Antibody Fv designs against a DUF1652 domain-containing protein

This site posed a problem of mixed chemistry. Its strands carried hydrophobic side chains interspersed with polar and basic ones, while nearby helices presented both leucines and acids. A binder had to cover the nonpolar surface while accommodating the charges and hydrogen-bonding groups around it.

The target was a DUF1652 domain-containing protein from Pseudomonadaceae, possibly a single domain of it: MNPPSCHDVAELLHRSYPLFDFTCDRQEDGRYLISLQSRYTSTPRTNVIGIHGNELRTDRQVRDLGMELICGLM

The starting antibody Fv was: VH: QVQLQESGPGLVEPSGTLSLTCAVSGGSMTRRYVWTWVRQTPGTGLEWIGEIYYGGNTYYNPSLKSRVTISVDKSKNQFSLKLSSVIAADTAAYYCARANRFNMEYGYWGQGTLVTVSS VL: DIQMTQSPSSLSASVGDRVSITCRASQNIDNFLNWYQQKPGKAPKLLINAATRLQSGVPSRVSGSGSGTDFTLTISSLQSEDFATYYCQQVLGSSSTFGQGTKVEIK

Backbone model:
Amino acid sequence: MNPPSCHDVAELLHRSYPLFDFTCDRQEDGRYLISLQSRYTSTPRTNVIGIHGNELRTDRQVRDLGMELICGLM
Amino acid sequence: QVQLQESGPGLVEPSGTLSLTCAVSGGSMTRRYVWTWVRQTPGTGLEWIGEIYYGGNTYYNPSLKSRVTISVDKSKNQFSLKLSSVIAADTAAYYCARANRFNMEYGYWGQGTLVTVSS
Amino acid sequence: DIQMTQSPSSLSASVGDRVSITCRASQNIDNFLNWYQQKPGKAPKLLINAATRLQSGVPSRVSGSGSGTDFTLTISSLQSEDFATYYCQQVLGSSSTFGQGTKVEIK
């Protein structure tokens, strides 16, 4: 099973939630760090660590995680 | 209100297995939380043992990794610690804790339980 | 592993004193640092998350500062309930680590 690329994860999240800016980075242990910020407010960027590749296997899983992260900001 | 409570034998023989359970009440296990074990001795202070995610992925302190297993039982709202091949240095207070993974906020801790490895 | 070095190991102070405790990380951890207070027989209590964010119910005389590798916990006017042991914790690495603790004792 190949882990998803951070580029692909961030790109899908940008396309799915255009009001937010996402970044994705890979930690040394293979977990993901995802950062997000609303494009239209002055809120600080939020970093979320400890995301596993098995949470990101499908486009639906990535979009579902993205919505969960956005709801956590609100 | 969320509460965490450790339970298990307070005395373990050398070379045996330390086995603890953390019962979670007042809240449920969801993907937002990470379930953690930490221990403490007067000589070494606080030591992170490891953690388990809702999906079952685990991460362990490298110094303990060969001897430690953390597991979760979602139907019982519990998670557990097993530490094998115990030695006197494993005598410690053991805490369970819950972290909010989105800000790594360890806001809820059990009261702690002392486990002694007898000589 | 990311090593956390706390200084001092202990200090003696009087009510009203300003005290500062430092933590140094062996590598850049951005703001992924927590501060705790612990009293005898009790679990650690989270005071500060993300290096500077004060937890609900923690008095404003407690503050955190720093980012990267050098972090400071400051109590601006020590009160009797502040005599305790304080720990920092990094939460960026693949395994989390704590500083060795700083015991704040009454003079």
């Amino acid at each position: 099973m190949n882990p998803p690329s951070c580029h692909d994860v961030a790109e899908l999240l940008h396309r799915s939630y255009p009001l937010f800016d996402f970044t994705c980075d890979r930690q040394e242990d293979g977990r993901y760090l995802i950062s997000l910020q609303s494009r239209y407010t002055s809120t600080p960027r939020t970093n979320v660590i400890g995301i596993h590749g098995n949470e990101l296997r499908t486009d639906r899983q990535v979009r579902d995680l993205g919505m969960e992260l956005i709801c956590g900001l609100m | 209100q969320v509460q965490l409570q450790e339970s298990g034998p307070g005395l373990v023989e050398p070379s045996g297995t330390l086995s603890l359970t953390c019962a979670v009440s007042g809240g449920s296990m969801t993907r937002r939380y990470v379930w953690t074990w930490v221990r403490q001795t007067p000589g070494t202070g606080l030591e992170w043992i490891g953690e388990i995610y809702y999906g079952g992925n685990t991460y362990y302190n490298p110094s303990l990794k060969s001897r430690v297993t953390i597991s979760v039982d979602k139907s019982k709202n519990q998670f557990s610690l097993k530490l094998s091949s115990v030695i006197a240095a494993d005598t410690a207070a053991y805490y369970c804790a819950r972290a909010n993974r989105f800000n790594m906020e360890y806001g809820y801790w059990g009261q702690g339980t002392l486990v002694t490895v007898s000589s | 592993d990311i090593q956390m070095t706390q200084s001092p190991s202990s200090l003696s102070a009087s009510v009203g004193d300003r005290v500062s405790i430092t933590c140094r990380a062996s590598q850049n951890i951005d703001n992924f640092l927590n501060w705790y207070q612990q009293k005898p027989g009790k679990a650690p209590k989270l005071l500060i998350n993300a290096a500077t964010r004060l937890q609900s119910g923690v008095p404003s005389r407690v503050s955190g500062s720093g980012s990267g590798t050098d972090f400071t916990l400051t109590i601006s006017s020590l009160q009797s309930e502040d005599f305790a042991t304080y720990y920092c914790q990094q939460v960026l690495g693949s395994s989390s680590t704590f500083g060795q603790g700083t015991k704040v004792e009454i003079k």

All structures and binding outcomes here were computed, and none was measured. Numbering is sequential along each chain and follows no antibody scheme. Binder residues are marked VH or VL, and unmarked residues belong to the target.

The first design combined VH p.Phe102Ile with VL p.Ser96Arg, and computed binding went up sharply. In CDR-H3, VH Phe102 had rested against Val48 and Leu69, whereas the isoleucine only grazed these and Thr46, Asn47 and Gly72. VL Ser96 in CDR-L3 had no lasting contact, and its replacement lay near the like-charged Arg31. Neither change obviously explained the gain. Elsewhere, VH Asn103 and VL Asn31 gained hydrogen bonds to Asn47, and VH Arg32 paired with Glu68, so the interface may have settled better as a whole. Neither mutation could be credited alone, and both were carried forward.

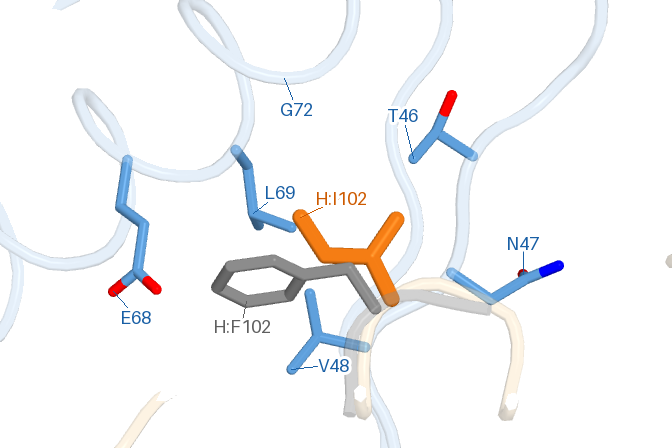
VH p.Phe102Ile near target Val48, Leu69 and Gly72, with the old side chain in gray, the new one in orange and target residues in blue. Dashes in these pictures mark polar contacts in a single prediction; the description keeps to bonds found in a majority of the models.

VH p.Met104Arg, in CDR-H3, was predicted to bind much worse than the best design so far. The methionine had lain against Ile49, and with arginine the complex could not be placed reliably. A charged group probably suited this hydrophobic spot poorly, and methionine stayed.

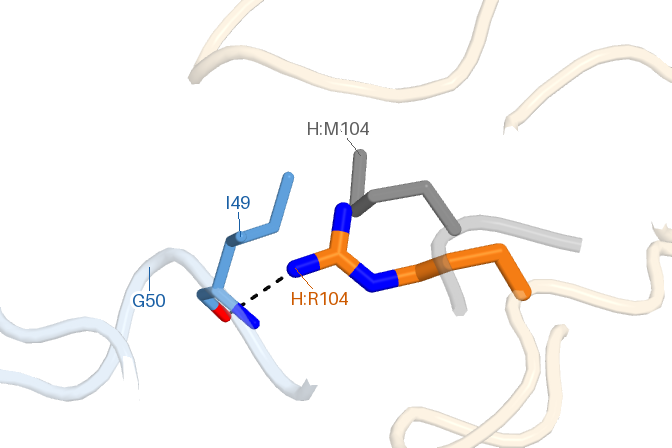
VH p.Met104Arg with target Ile49 and Gly50.

Together, VH p.Asn103Tyr and VL p.Val91Asn were predicted to destabilize the complex. VH Asn103 in CDR-H3 had hydrogen-bonded to Asn47 through both backbone and side chain, and tyrosine exchanged those bonds for packing against Thr46. VL position 91 in CDR-L3 just brushed Ile49 with either residue. The lost bonds were a plausible cause, although a polar amide beside Ile49 may also have cost something. Both mutations were dropped.

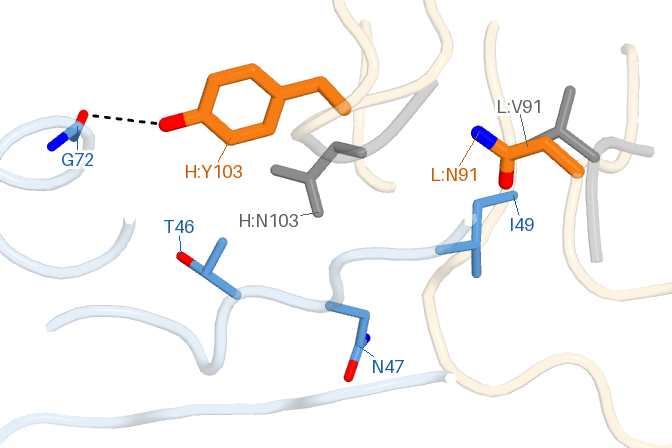
VH p.Asn103Tyr and VL p.Val91Asn with target Thr46, Asn47 and Ile49.

With VL p.Leu92Met and VL p.Arg96Phe, both in CDR-L3, computed binding fell steeply. VL position 92 kept its backbone hydrogen bond to Gln27. The phenylalanine removed the like-charge pairing with Arg31 but made only glancing contact with that residue and Ile49. Meanwhile, VH Tyr53 lost its hold on Arg31 and His52, and VH Arg32 parted from Glu68. Relieving an apparent repulsion thus brought no net benefit in this pair, which was discarded.

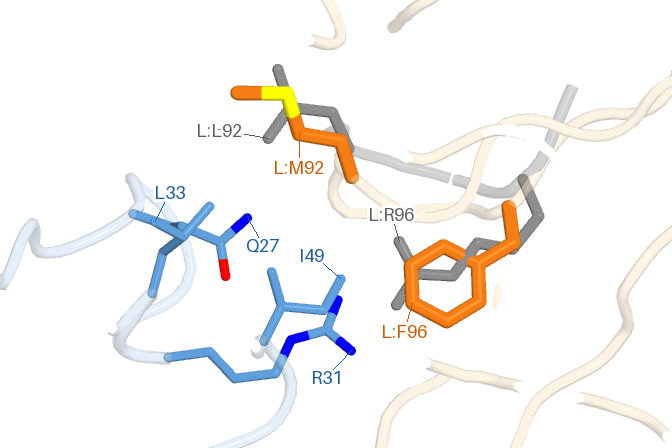
VL p.Leu92Met and VL p.Arg96Phe with target Gln27, Arg31 and Ile49.

The next design carried VH p.Tyr53His in CDR-H2 and was predicted to bind far worse. The tyrosine had hydrogen-bonded to Arg31 while lying against Gly50 and His52. Histidine packed against Ile49 instead, the binding pose moved, and both the VH Glu51 salt bridge to Arg31 and the VH Tyr59 hydrogen bond to His52 disappeared. The longer, hydroxyl-tipped ring seemed to hold this region in register, and it was retained.

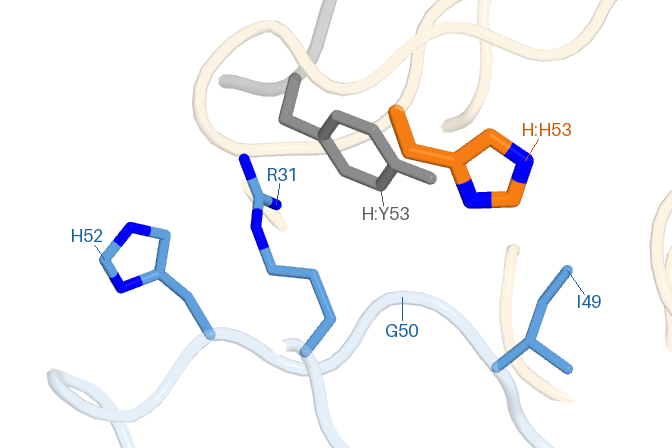
VH p.Tyr53His with target Arg31, Ile49, Gly50 and His52.

VH p.Arg101Asn, in CDR-H3, was predicted to destabilize the complex severely. The arginine had packed against Val48, hydrogen-bonded to the backbones of Ile49 and Gly50, and formed a salt bridge with Glu55. Asparagine bonded only to the Ile49 backbone, presumably lacking the reach and charge for the rest. VH Arg32 took up a salt bridge with Glu55 without making good the loss, so the mutation was not kept.

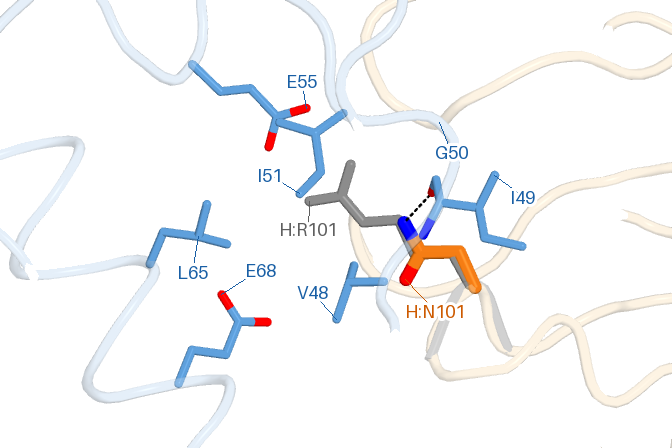
VH p.Arg101Asn with target Val48, Ile49, Gly50 and Glu55.

Pairing VL p.Arg53Met with VL p.Ser94Trp sent computed binding far down. VL position 53 in CDR-L2 had no persistent target contact before or after. In CDR-L3, VL Ser94 had hydrogen-bonded to Asp29, whereas tryptophan merely packed against it, though the backbone bond to Arg31 survived. The links from VH Arg31 to Glu55 and from VL Asn31 to Asn47 also broke. A small hydroxyl may have suited the carboxylate better than a bulky ring did, but the two mutations were not separated. Neither was adopted.

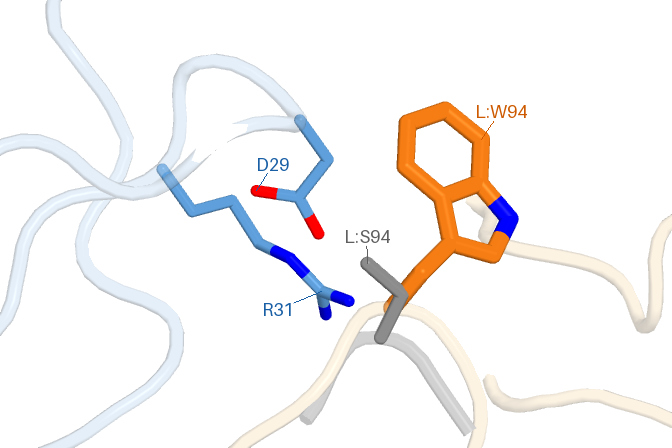
VL p.Ser94Trp with target Asp29 and Arg31.

A design with VH p.Ile102Leu was predicted to bind worse. Isoleucine had lightly touched a patch including Val48, Leu69 and Gly72, while leucine settled against Gly72. Salt bridges from VH Arg31 to Glu55 and from VH Arg32 to Glu68 were lost, as was VH Tyr53 packing against His52. Because these side chains are isomers, shape probably mattered more than hydrophobicity. Isoleucine remained.

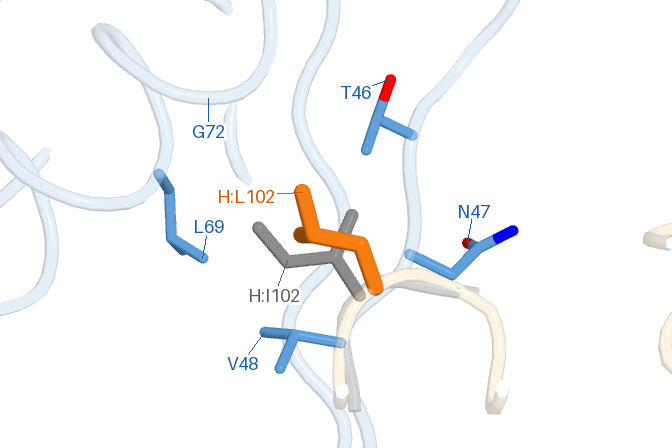
VH p.Ile102Leu with target Val48, Leu69 and Gly72.

Computed binding went down with VH p.Arg32Pro and VL p.Arg53Pro. In CDR-H1, the VH Arg32 salt bridge to Glu68 gave way to a faint proline contact, and VL position 53 again made no stable contact. VH Tyr53 and VH Tyr59 loosened their hold on His52, and VH Arg101 lost its bond to Gly50. Either the missing charge or the backbone constraints of proline could have been responsible. The best design so far was unchanged.

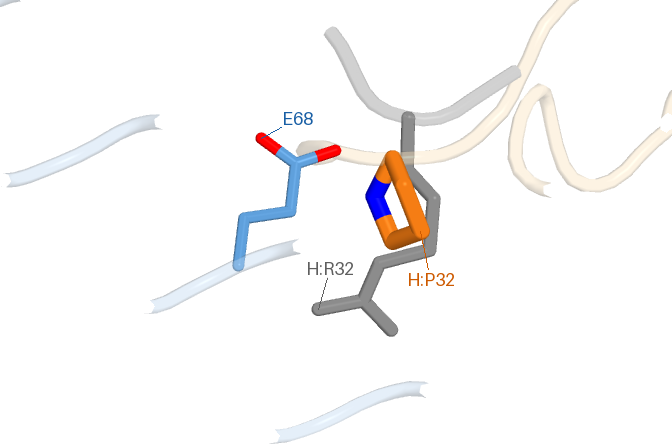
VH p.Arg32Pro with target Glu68.

VH p.Arg101Ile was predicted to destabilize the complex. Isoleucine preserved the Val48 packing and the backbone pairing with Ile49, but lost the Gly50 hydrogen bond and the Glu55 salt bridge. VH Arg32 and VH Tyr54 engaged Glu55 instead, while VH Arg31 lost its salt bridges to Glu55 and Glu68. A hydrocarbon side chain apparently replaced only the nonpolar part of arginine's role, and the mutation was set aside.

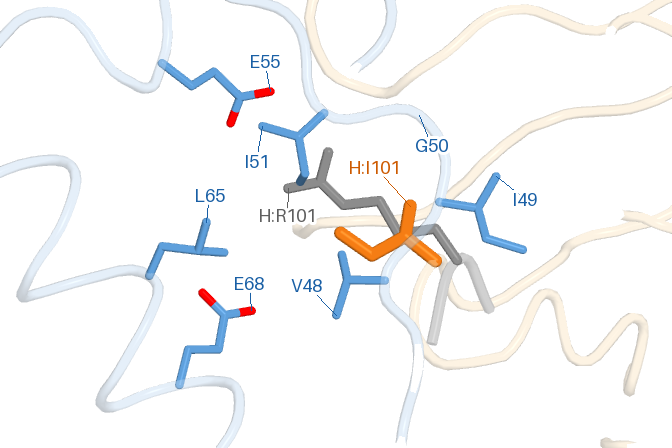
VH p.Arg101Ile with target Val48, Ile49, Gly50 and Glu55.

In CDR-H2, VH p.Glu51Ser was predicted to bind much worse. The glutamate had formed a salt bridge with Arg31, and the serine design gave no dependable model of the complex. The acid may have anchored Arg31 and also offset the nearby positive charge of VL Arg96, so glutamate's reach and charge both plausibly mattered. It stayed in place.

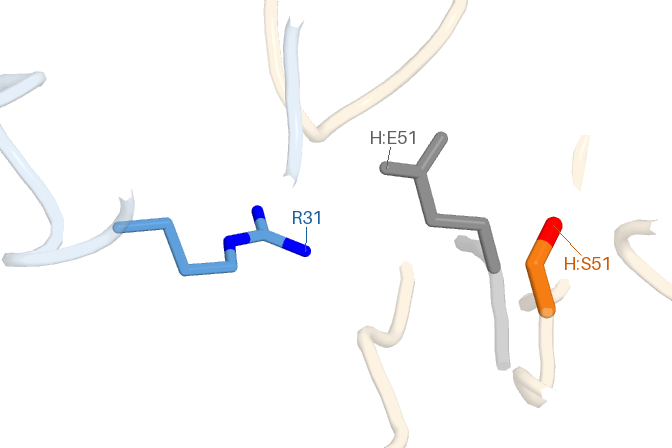
VH p.Glu51Ser with target Arg31.

For VL p.Phe32Met, in CDR-L1, computed binding rose substantially. Phenylalanine had covered Leu33, Asn47 and Ile49, and methionine retained the contacts with Asn47 and Ile49. VH Tyr53 gained packing against Arg31, while VH Arg32 lost its salt bridge to Glu68. These shifts did not readily account for so large a gain, though a flexible side chain may have fitted the strand surface better than a rigid ring. The mutation was carried forward into a new best design so far.

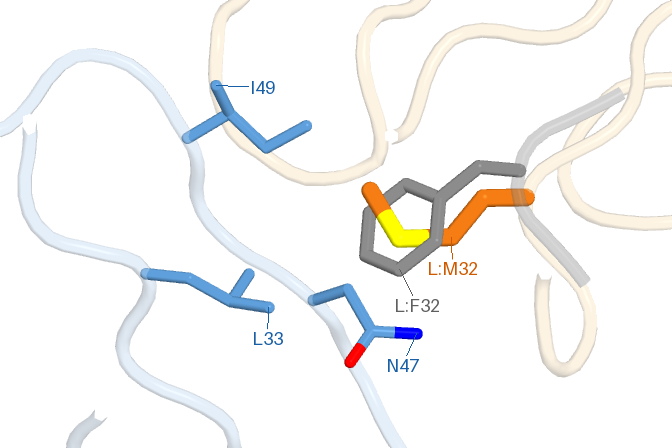
VL p.Phe32Met with target Leu33, Asn47 and Ile49.

VH p.Asn57Leu together with VH p.Asn103Leu was predicted to destabilize this complex strongly. VH position 57 in CDR-H2 lay against His52 with either residue. VH Leu103, however, lost the hydrogen bonds to Asn47 and only skimmed Thr46, and VH Arg101 came away from Val48 and Ile49. This suggested that CDR-H3 had loosened from the target strand, although the share of each mutation was unknown. Neither was kept.

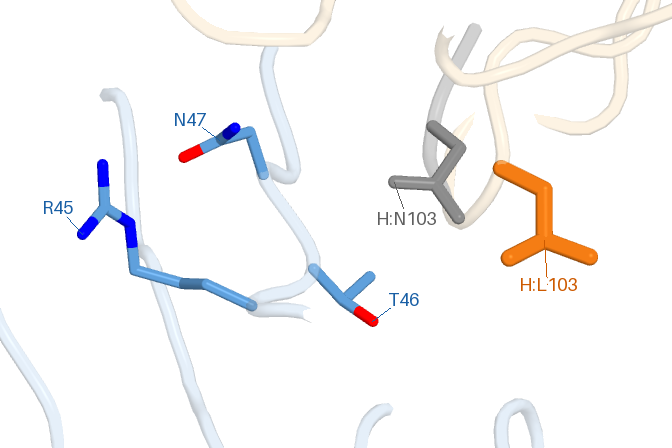
VH p.Asn103Leu with target Arg45, Thr46 and Asn47.

VH p.Arg101Asn, now in the design containing VL Met32, was predicted to bind worse. As before, asparagine held the Ile49 backbone but gave up Val48, Gly50 and Glu55. VH Arg32 formed salt bridges with Glu55 and Glu68, which may have softened the loss, but arginine was again retained at VH position 101.

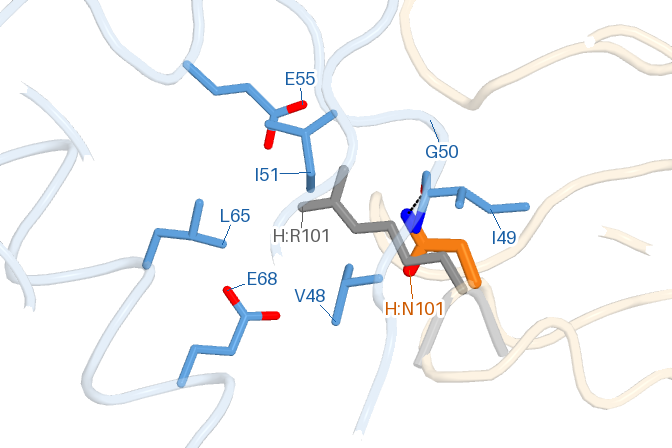
VH p.Arg101Asn with target Val48, Ile49, Gly50 and Glu55.

With VH p.Asn103Asp, computed binding went down. Aspartate kept the hydrogen bonds to the Asn47 backbone, but VL Asp30 lost its salt bridge to Arg45. Since the two side chains are nearly the same shape, the added negative charge probably disturbed the surrounding polar network. The mutation was not carried forward.

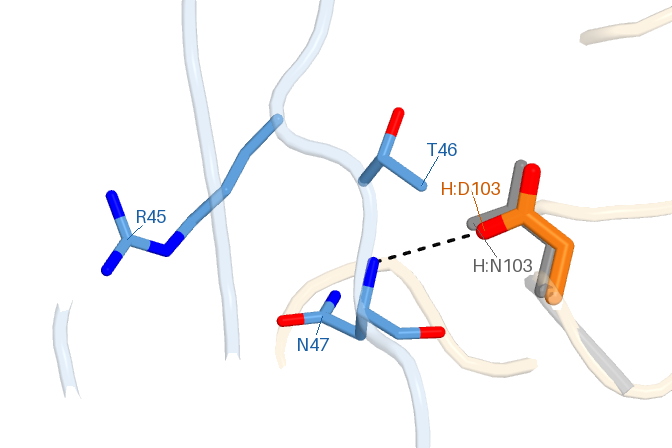
VH p.Asn103Asp with target Arg45, Thr46 and Asn47.

The best design overall carried VH p.Phe102Ile, VL p.Ser96Arg and VL p.Phe32Met. It had a confidently modelled interface and was predicted to bind far better than the starting Fv.

Its sequence was: VH: QVQLQESGPGLVEPSGTLSLTCAVSGGSMTRRYVWTWVRQTPGTGLEWIGEIYYGGNTYYNPSLKSRVTISVDKSKNQFSLKLSSVIAADTAAYYCARANRINMEYGYWGQGTLVTVSS VL: DIQMTQSPSSLSASVGDRVSITCRASQNIDNMLNWYQQKPGKAPKLLINAATRLQSGVPSRVSGSGSGTDFTLTISSLQSEDFATYYCQQVLGSSRTFGQGTKVEIK

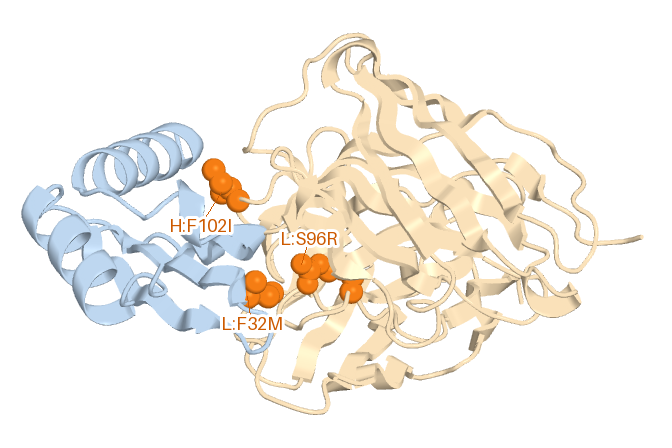
The final complex, with the target in pale blue, the binder in pale orange and side chains that differ from the start as orange spheres.

Overall, the predictions favored a binder that laid CDR-H3 along the target strand from Asn47 to Gly50. VH position 101 called for a long, positive side chain reaching Glu55, and VH position 103 for a neutral amide bonding to Asn47. The nonpolar surface favored methionine at VH position 104 and VL position 32, both against Ile49, and isoleucine over leucine at VH position 102, beside Val48 and Leu69. Around Arg31, the models favored the acid of VH Glu51 and the hydroxyl-bearing ring of VH Tyr53. VL Arg96 was accommodated there despite its charge, though its own contribution was never isolated.

The predictions argued against adding charge at VH position 103 or 104, removing it at VH position 51 or 101, and shortening VH Tyr53. Less certainly, because these mutations came in pairs, they also disfavored bulky or hydrophobic replacements for VH Asn103 and VL Ser94, and prolines at VH position 32 and VL position 53.